The site on this target, a DUF4377 domain-containing protein from Acinetobacter stercoris, poses a mixed chemical problem. Aromatic rings sit among charged side chains and glycine-containing loops, so a binder has to cover greasy surface without stranding polar groups. The binder here was a nanobody, numbered sequentially along its chain, as was the target. All structures and outcomes below came from computation, and none was measured.

Target: MKYFIFSLLIPLTGLICTQTQASPSNNYKTVYFEIAPHTKKCTGEGTFNCLQVKELKYNHGKKVYLDKNWKSFYGNIQGFTHNPKQVNIVKLKEYKVHNPPADASSLRYELDKIIEQKSIQ

Starting nanobody: QVQLQESGGGLVQAGGSLRVSCAASGRTFSFDFMAWFRQAPGKEREFLAAMYWDGSANYGDSVRGRFTISRDYAKNSVDLQLDGLRPEDTAVYYCAAVRLLRIRDSQRGKFYWGQGTQVTVSS

Here is the predicted structure of the unmutated complex.
């Protein structure tokens, strides 16, 4: 008798999409970008300019570039302000976020730390 | 596959304000950010503002401090508040939605454009 009472309590839990809100802090991947001082026009229809980036990693303290060439970065890096007189290497938190209204995965980038910053003159 | 509809354009006197809206619809709709652009006759299409899905925003230099981008979740729209309008702000205002595939797998984002709404500022 008392064991069947537990089945009546279960339906209330059911079914709500317990959509986790975006980006718990422990669900990110660390990535490193080198960010060029120059930007590049990345649409053929206007003045929208993209940061130019190369991904890298560190093996035993040594830089290993994953990209040979600059790639256009269309997204935003939260907490980073681009300066056209600097080359930056940045440590980023990369979040994979599955948030409405979209089912497709989206990548979000947040500045963790500036690793290197070199002024260009 | 995604449909963008701008609204809220019109005629306004210099110093006035307008609010333009961009509503997105379609079977499947997925984007990384929405942006506003404008194009005056004989000029290149100019970036004005972007609203990233995380709520952060970016602005073009010519409009910083005068224009404000915001999201209306109830309407599933991205709005641009145009304040302190000048005759040189006269243009067709375009909405764009941008989907980023992956930085390593794609050389660029995919842009989906609306048809535009005319804003005319009289002196």
């Amino acid at each position: 008798m008392k064991y069947f009472i537990f089945s009546l309590l279960i339906p209330l839990t059911g079914l709500i999409c317990t959509q986790t809100q975006a980006s718990p802090s422990n669900n990110y991947k660390t990535v490193y970008f080198e960010i060029a001082p120059h930007t590049k026009k990345c649409t053929g229809e206007g003045t929208f300019n993209c940061l130019q980036v190369k991904e890298l990693k560190y093996n035993h303290g040594k830089k290993v570039y994953l990209d040979k060439n600059w790639k256009s970065f269309y997204g935003n890096i939260q907490g980073f302000t681009h300066n056209p007189k600097q080359v930056n290497i940045v440590k980023l938190k990369e979040y994979k976020v599955h948030n409405p209204p979209a089912d497709a995965s989206s990548l979000r980038y947040e500045l963790d730390k500036i690793i290197e910053q070199k002024s260009i003159q | 596959q995604v449909q963008l509809q701008e609204s809220g354009g019109g005629l306004v006197q210099a110093g006035g304000s307008l609010r333009v809206s961009c509503a997105a619809s379609g079977r499947t709709f997925s984007f990384d950010f929405m942006a506003w652009f404008r194009q005056a006759p004989g000029k290149e299409r100019e970036f004005l503002a972007a609203m990233y899905w995380d709520g952060s925003a970016n602005y073009g230099d010519s409009v910083r401090g005068r224009f404000t981008i915001s999201r209306d979740y109830a309407k599933n729209s991205v709005d641009l508040q145009l304040d302190g309008l000048r005759p040189e702000d006269t243009a067709v205002y375009y909405c764009a939605a941008v989907r980023l595939l992956r930085i390593r797998d794609s050389q660029r984002g995919k842009f989906y454009w609306g048809q535009g709404t005319q804003v005319t500022v009289s002196s």

Mutations always refer to the binder. Each design was built on the best one so far, called the parent sequence.

## Design 1: Y52F

Y52 sat in CDR2, with no contacts to assign because the starting nanobody could not be placed reliably. Y52F was predicted to bind more strongly and became the parent sequence. F52 lay against target G75 and N76. Removing the hydroxyl may have let the ring settle there without burying an unpaired polar group.

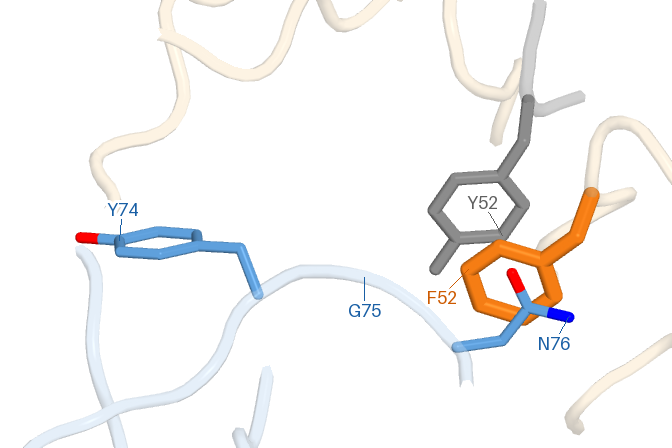
Y52F beside target Y74, G75 and N76, with the old side chain gray, the new one orange and target residues blue. The close-ups each come from a single predicted structure, whose polar contacts are dashed; some don't hold up in repeat predictions, and the text doesn't count them.

## Design 2: S56T+S106Y+Q107F

In CDR2, S56 hydrogen-bonded to target N76. In CDR3, S106 grazed target K71, while Q107 touched target F73 and bonded to the Y74 backbone. The variant bound more strongly in the model and was carried forward.

The pose shifted. T56 and Y106 made only light contact, but F107 nestled among target F33, V53, K71, F73 and Y109. Filling that largely hydrophobic patch plausibly helped, though no mutation was tested alone.

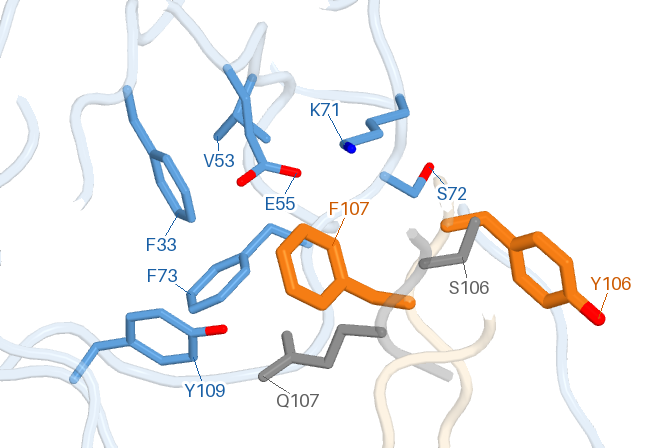
Q107F and S106Y with target F33, V53, E55, K71, S72, F73 and Y109.

## Design 3: F111V

F111, in CDR3, rested against target E45. Carrying F111V, the binder was expected to attach far less firmly, so the parent sequence stayed. The variant had no dependable placement, perhaps because a short, branched valine could not reach the loop as a ring did.

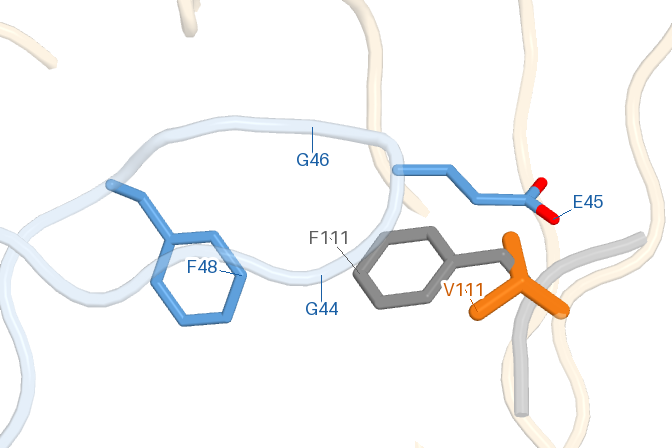
F111V laid onto the earlier pose, with target G44, E45, G46 and F48.

## Design 4: S30G+F31V

These CDR1 residues hydrogen-bonded through their backbones, S30 to target S106 and F31 to target R108. The pair improved predicted binding and was kept. Both bonds survived, as suits contacts that need no particular side chain. Binder F29 also reached target V97 and binder L100 met target Y74, so the smaller residues may have let the loops resettle.

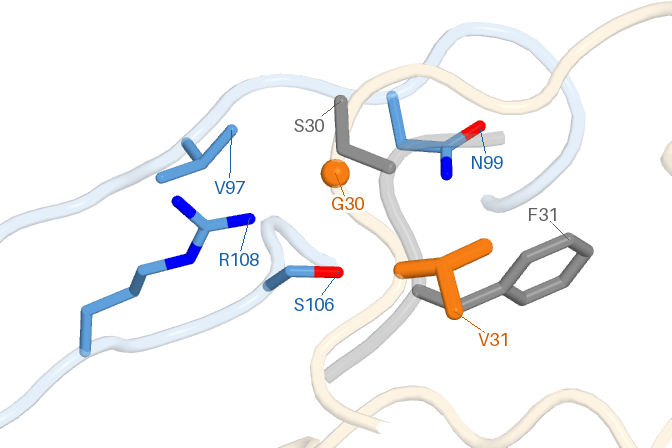
S30G and F31V with target V97, N99, S106 and R108.

## Design 5: F111H

F111 now lay against target T43 as well as E45. Our model suggested that F111H greatly hindered recognition, and it was dropped. No reliable pose remained. This arrangement may have depended on the phenyl ring's packing, but there were no new contacts to explain the result.

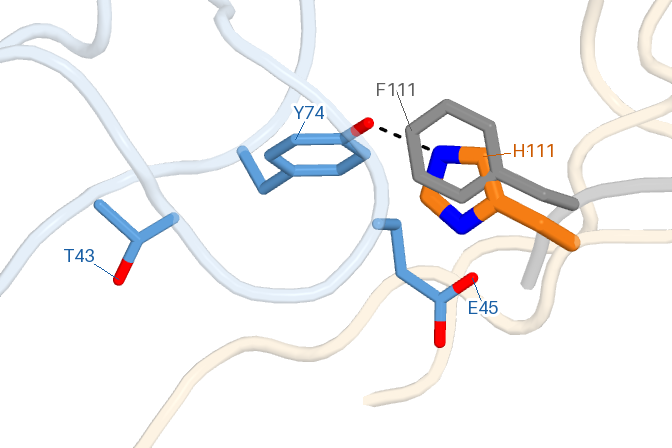
F111H with target T43, E45 and Y74.

## Design 6: I103D

I103, in CDR3, made no lasting contact with the target. Against the parent sequence, I103D was predicted to be far weaker and was discarded. D103 made none either, yet binder F29 lost target V97 and binder L101 lost target A104. Replacing a hydrophobic side chain with a charge may have disturbed the loop's shape.

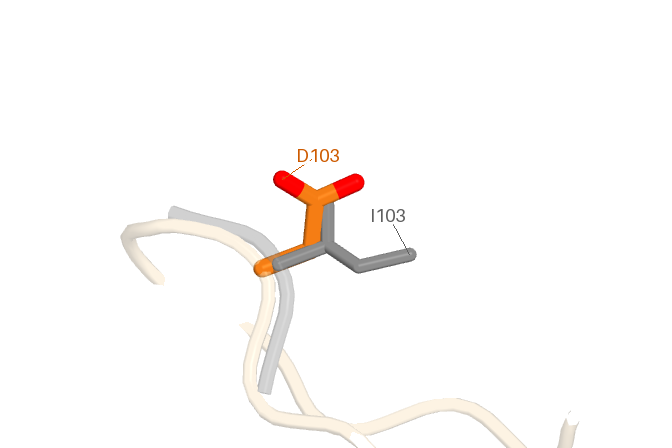
I103D, with no target residue close enough to draw.

## Design 7: D32A+R102K

D32 in CDR1 formed a salt bridge with target R108. R102 in CDR3 bridged to target E55 and E94, but sat near the like charge of target K71. The variant bound more strongly in the model and became the parent sequence.

Those bridges vanished as the pose shifted. A32 brushed target Y74 and S105, and K102 had no steady partner. Instead, framework R45 paired with target E45, and binder D54 hydrogen-bonded to target Q78. The gain probably reflected the new fit as a whole.

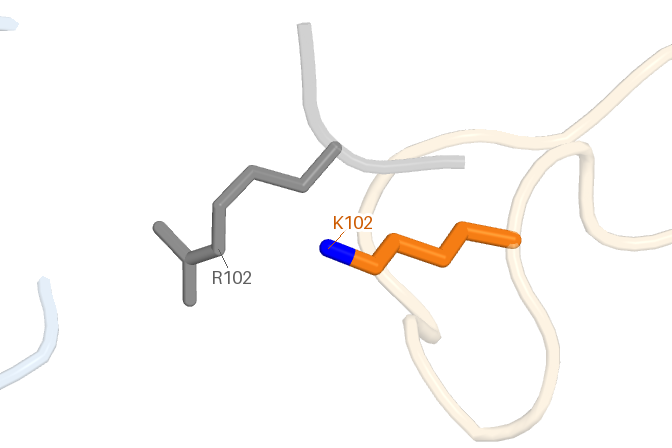
R102K, with the old binder laid onto the new pose and no target residue close enough to draw.

## Design 8: F52V+V98L+L100H

F52 covered target G75 and N76. In CDR3, V98 pressed against target Y74, which L100 only skimmed. With these mutations, the binder was expected to attach far less firmly, and they were rejected. The model could no longer place it with confidence. Losing the ring at 52 or crowding target Y74 could each have been responsible.

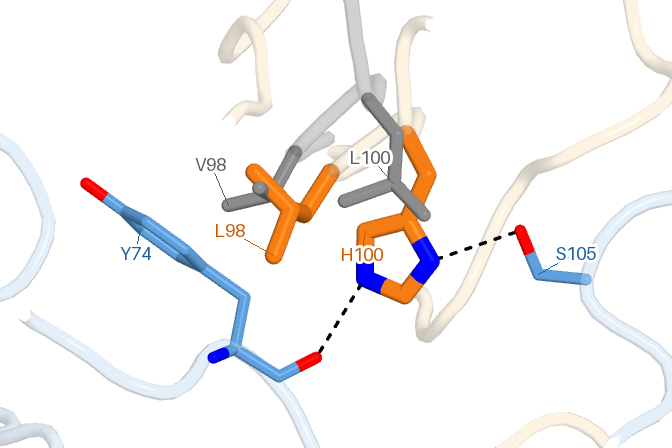
L100H and V98L with target Y74 and S105.

## Design 9: F111H

In the current pose, F111 touched target C42, T43, F48 and Y74. This time F111H improved predicted binding and was carried forward.

H111 lay against target T43 and hydrogen-bonded to its backbone, while binder F33 gained contact with target C42 and T43. Histidine offers a flat ring with polar nitrogens, and the shift in design 7 had probably brought a bonding partner within reach. The same mutation had met different surroundings in design 5.

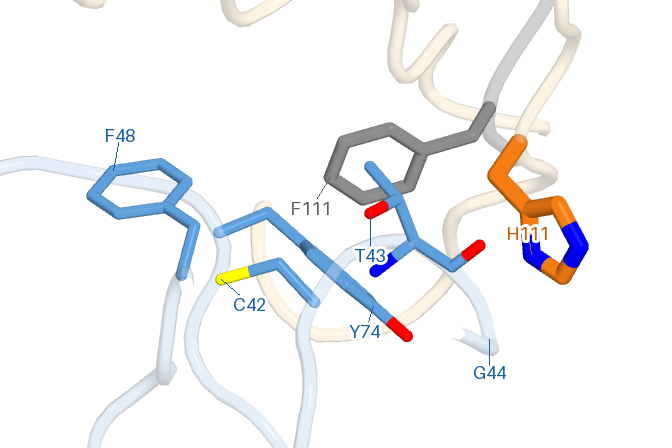
F111H with target C42, T43, G44, F48 and Y74.

## Design 10: V98S

V98 still leaned on target Y74. Our model suggested that V98S severely hindered recognition, so the parent sequence was retained. Serine kept the contact, but probably offered the ring too little nonpolar surface. Binder A96 also lost target T43, and binder Y73 lost target P100.

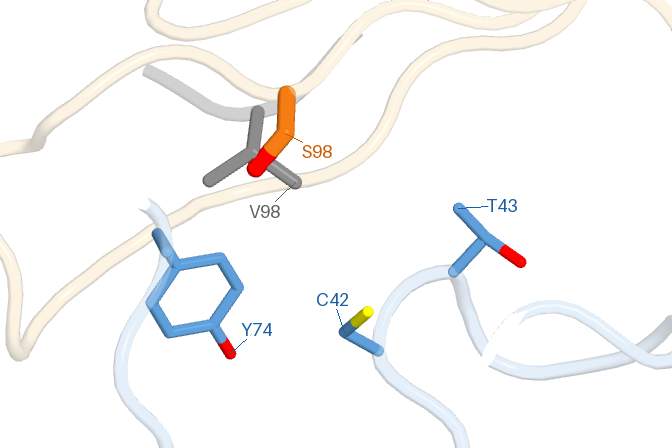
V98S with target C42, T43 and Y74.

## Design 11: F52W+G55H+F107W

F52 touched target F48, G75 and N76, G55 in CDR2 had no steady partner, and F107 contacted target F33, V53, E55, K71 and F73. Predicted binding was far weaker, and the set was dropped.

W52 added a bond to the target Y74 backbone and H55 stayed unengaged, but W107 lost target V53 and binder H111 lost its backbone bond. The larger rings may have pushed the interface out of register.

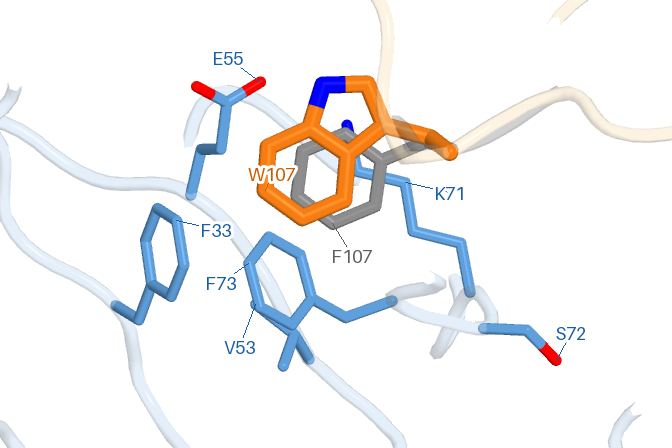
F107W with target F33, V53, E55, K71, S72 and F73.

## Design 12: D54E+F107P

D54, in CDR2, bonded to target Q78 and lay against target R108, while F107 occupied its hydrophobic patch. The variant bound far less strongly in the model and was set aside. E54 kept target R108 but lost the hydrogen bond, and P107 made no sustained contact. Either loss could have mattered, and proline may also have bent CDR3.

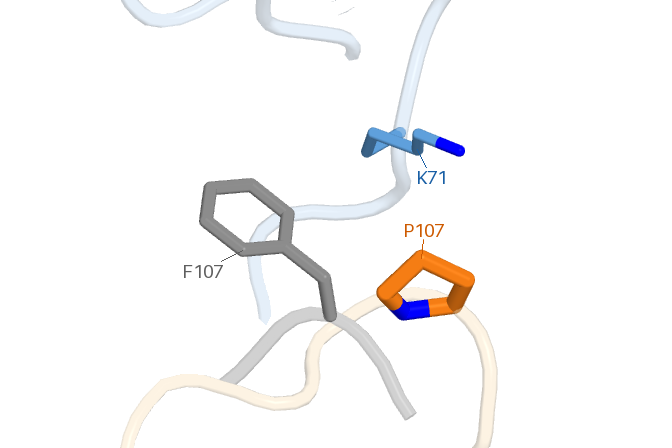
F107P near target K71, with the old binder laid onto the new pose.

## Design 13: R104L

R104, in CDR3, touched target K96, S105 and L107 and bonded to the A104 backbone, with its charge close to that of K96. Carrying R104L, the binder was expected to attach about as firmly, and the parent sequence stayed. Leucine rested on target S105, S106 and L107. Relief from repulsion may have offset the lost bond.

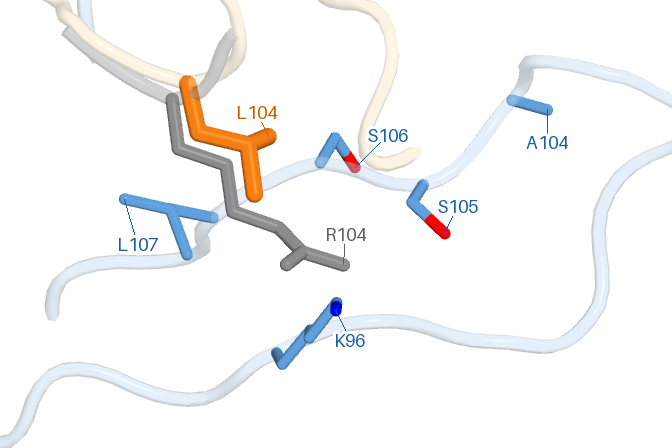
R104L with target K96, A104, S105, S106 and L107.

## Design 14: W53P+Y106W

W53, in CDR2, bonded through its backbone to target N99. Y106 lay among target F73, G75, L107 and Y109, and bonded to the Y74 and L107 backbones. The pair sharply reduced predicted binding and was not kept.

W106 preserved both bonds, whereas P53 lost its own and only grazed target P101 and D103. Binder F52 also slipped off target F48. Proline may have distorted CDR2, though the bulkier W106 could have contributed.

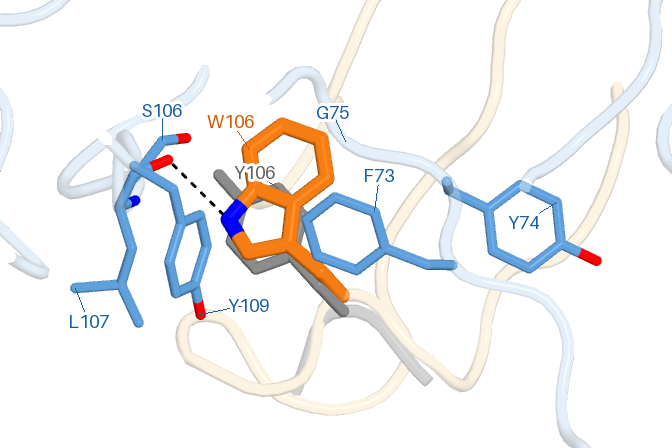
Y106W with target F73, Y74, G75, S106, L107 and Y109.

## Design 15: Y106S+F107E

Y106 and F107 flanked target F73, together spanning the patch from V53 to Y109. Our model suggested that Y106S+F107E greatly hindered recognition, and it was rejected. S106 touched target Y74 and bonded to the S72 backbone, while E107 reached only target K71. These small or charged replacements probably could not make up for two lost rings.

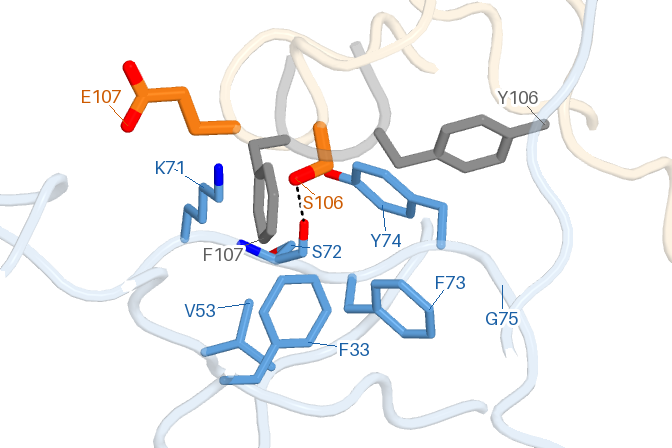
Y106S and F107E with target F33, V53, K71, S72, F73, Y74 and G75.

## What the target wants

Design 9 was the best overall, with a confidently modelled interface and far stronger predicted binding than the start.

Final nanobody: QVQLQESGGGLVQAGGSLRVSCAASGRTFGVAFMAWFRQAPGKEREFLAAMFWDGTANYGDSVRGRFTISRDYAKNSVDLQLDGLRPEDTAVYYCAAVRLLKIRDYFRGKHYWGQGTQVTVSS

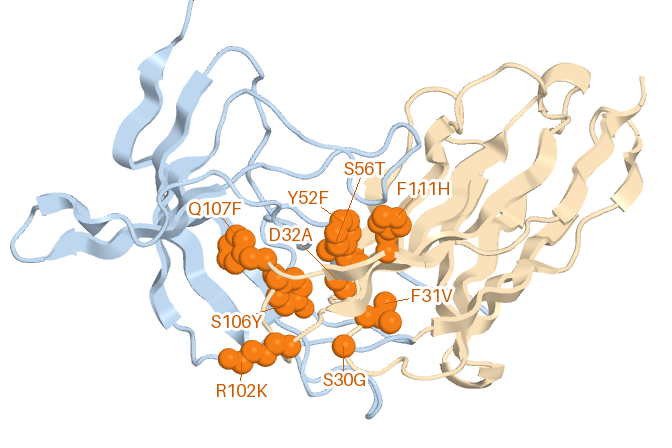
The final complex, with the target pale blue, the binder pale orange and side chains that differ from the start as orange spheres.

The predictions favored aromatic binder residues around target F73 and G75: phenylalanine at 52 and 107, and tyrosine at 106, although the last two were only changed alongside other mutations. Valine at 98 suited target Y74. Along the target loop from K41 to F48, binder F33, F37 and F47 supplied packing, E44 and R45 formed salt bridges, and W113 bonded to the T43 backbone. Histidine at 111 did likewise, but was favored only in the later pose. Binder D54 and T56 added hydrogen bonds to target Q78 and N76, while 104 accepted arginine or leucine.

The predictions argued against serine at 98, valine at 111 and aspartate at 103, the last two tested in an earlier pose. Combinations that put proline into these loops, enlarged the key rings to tryptophan or removed them also fared much worse.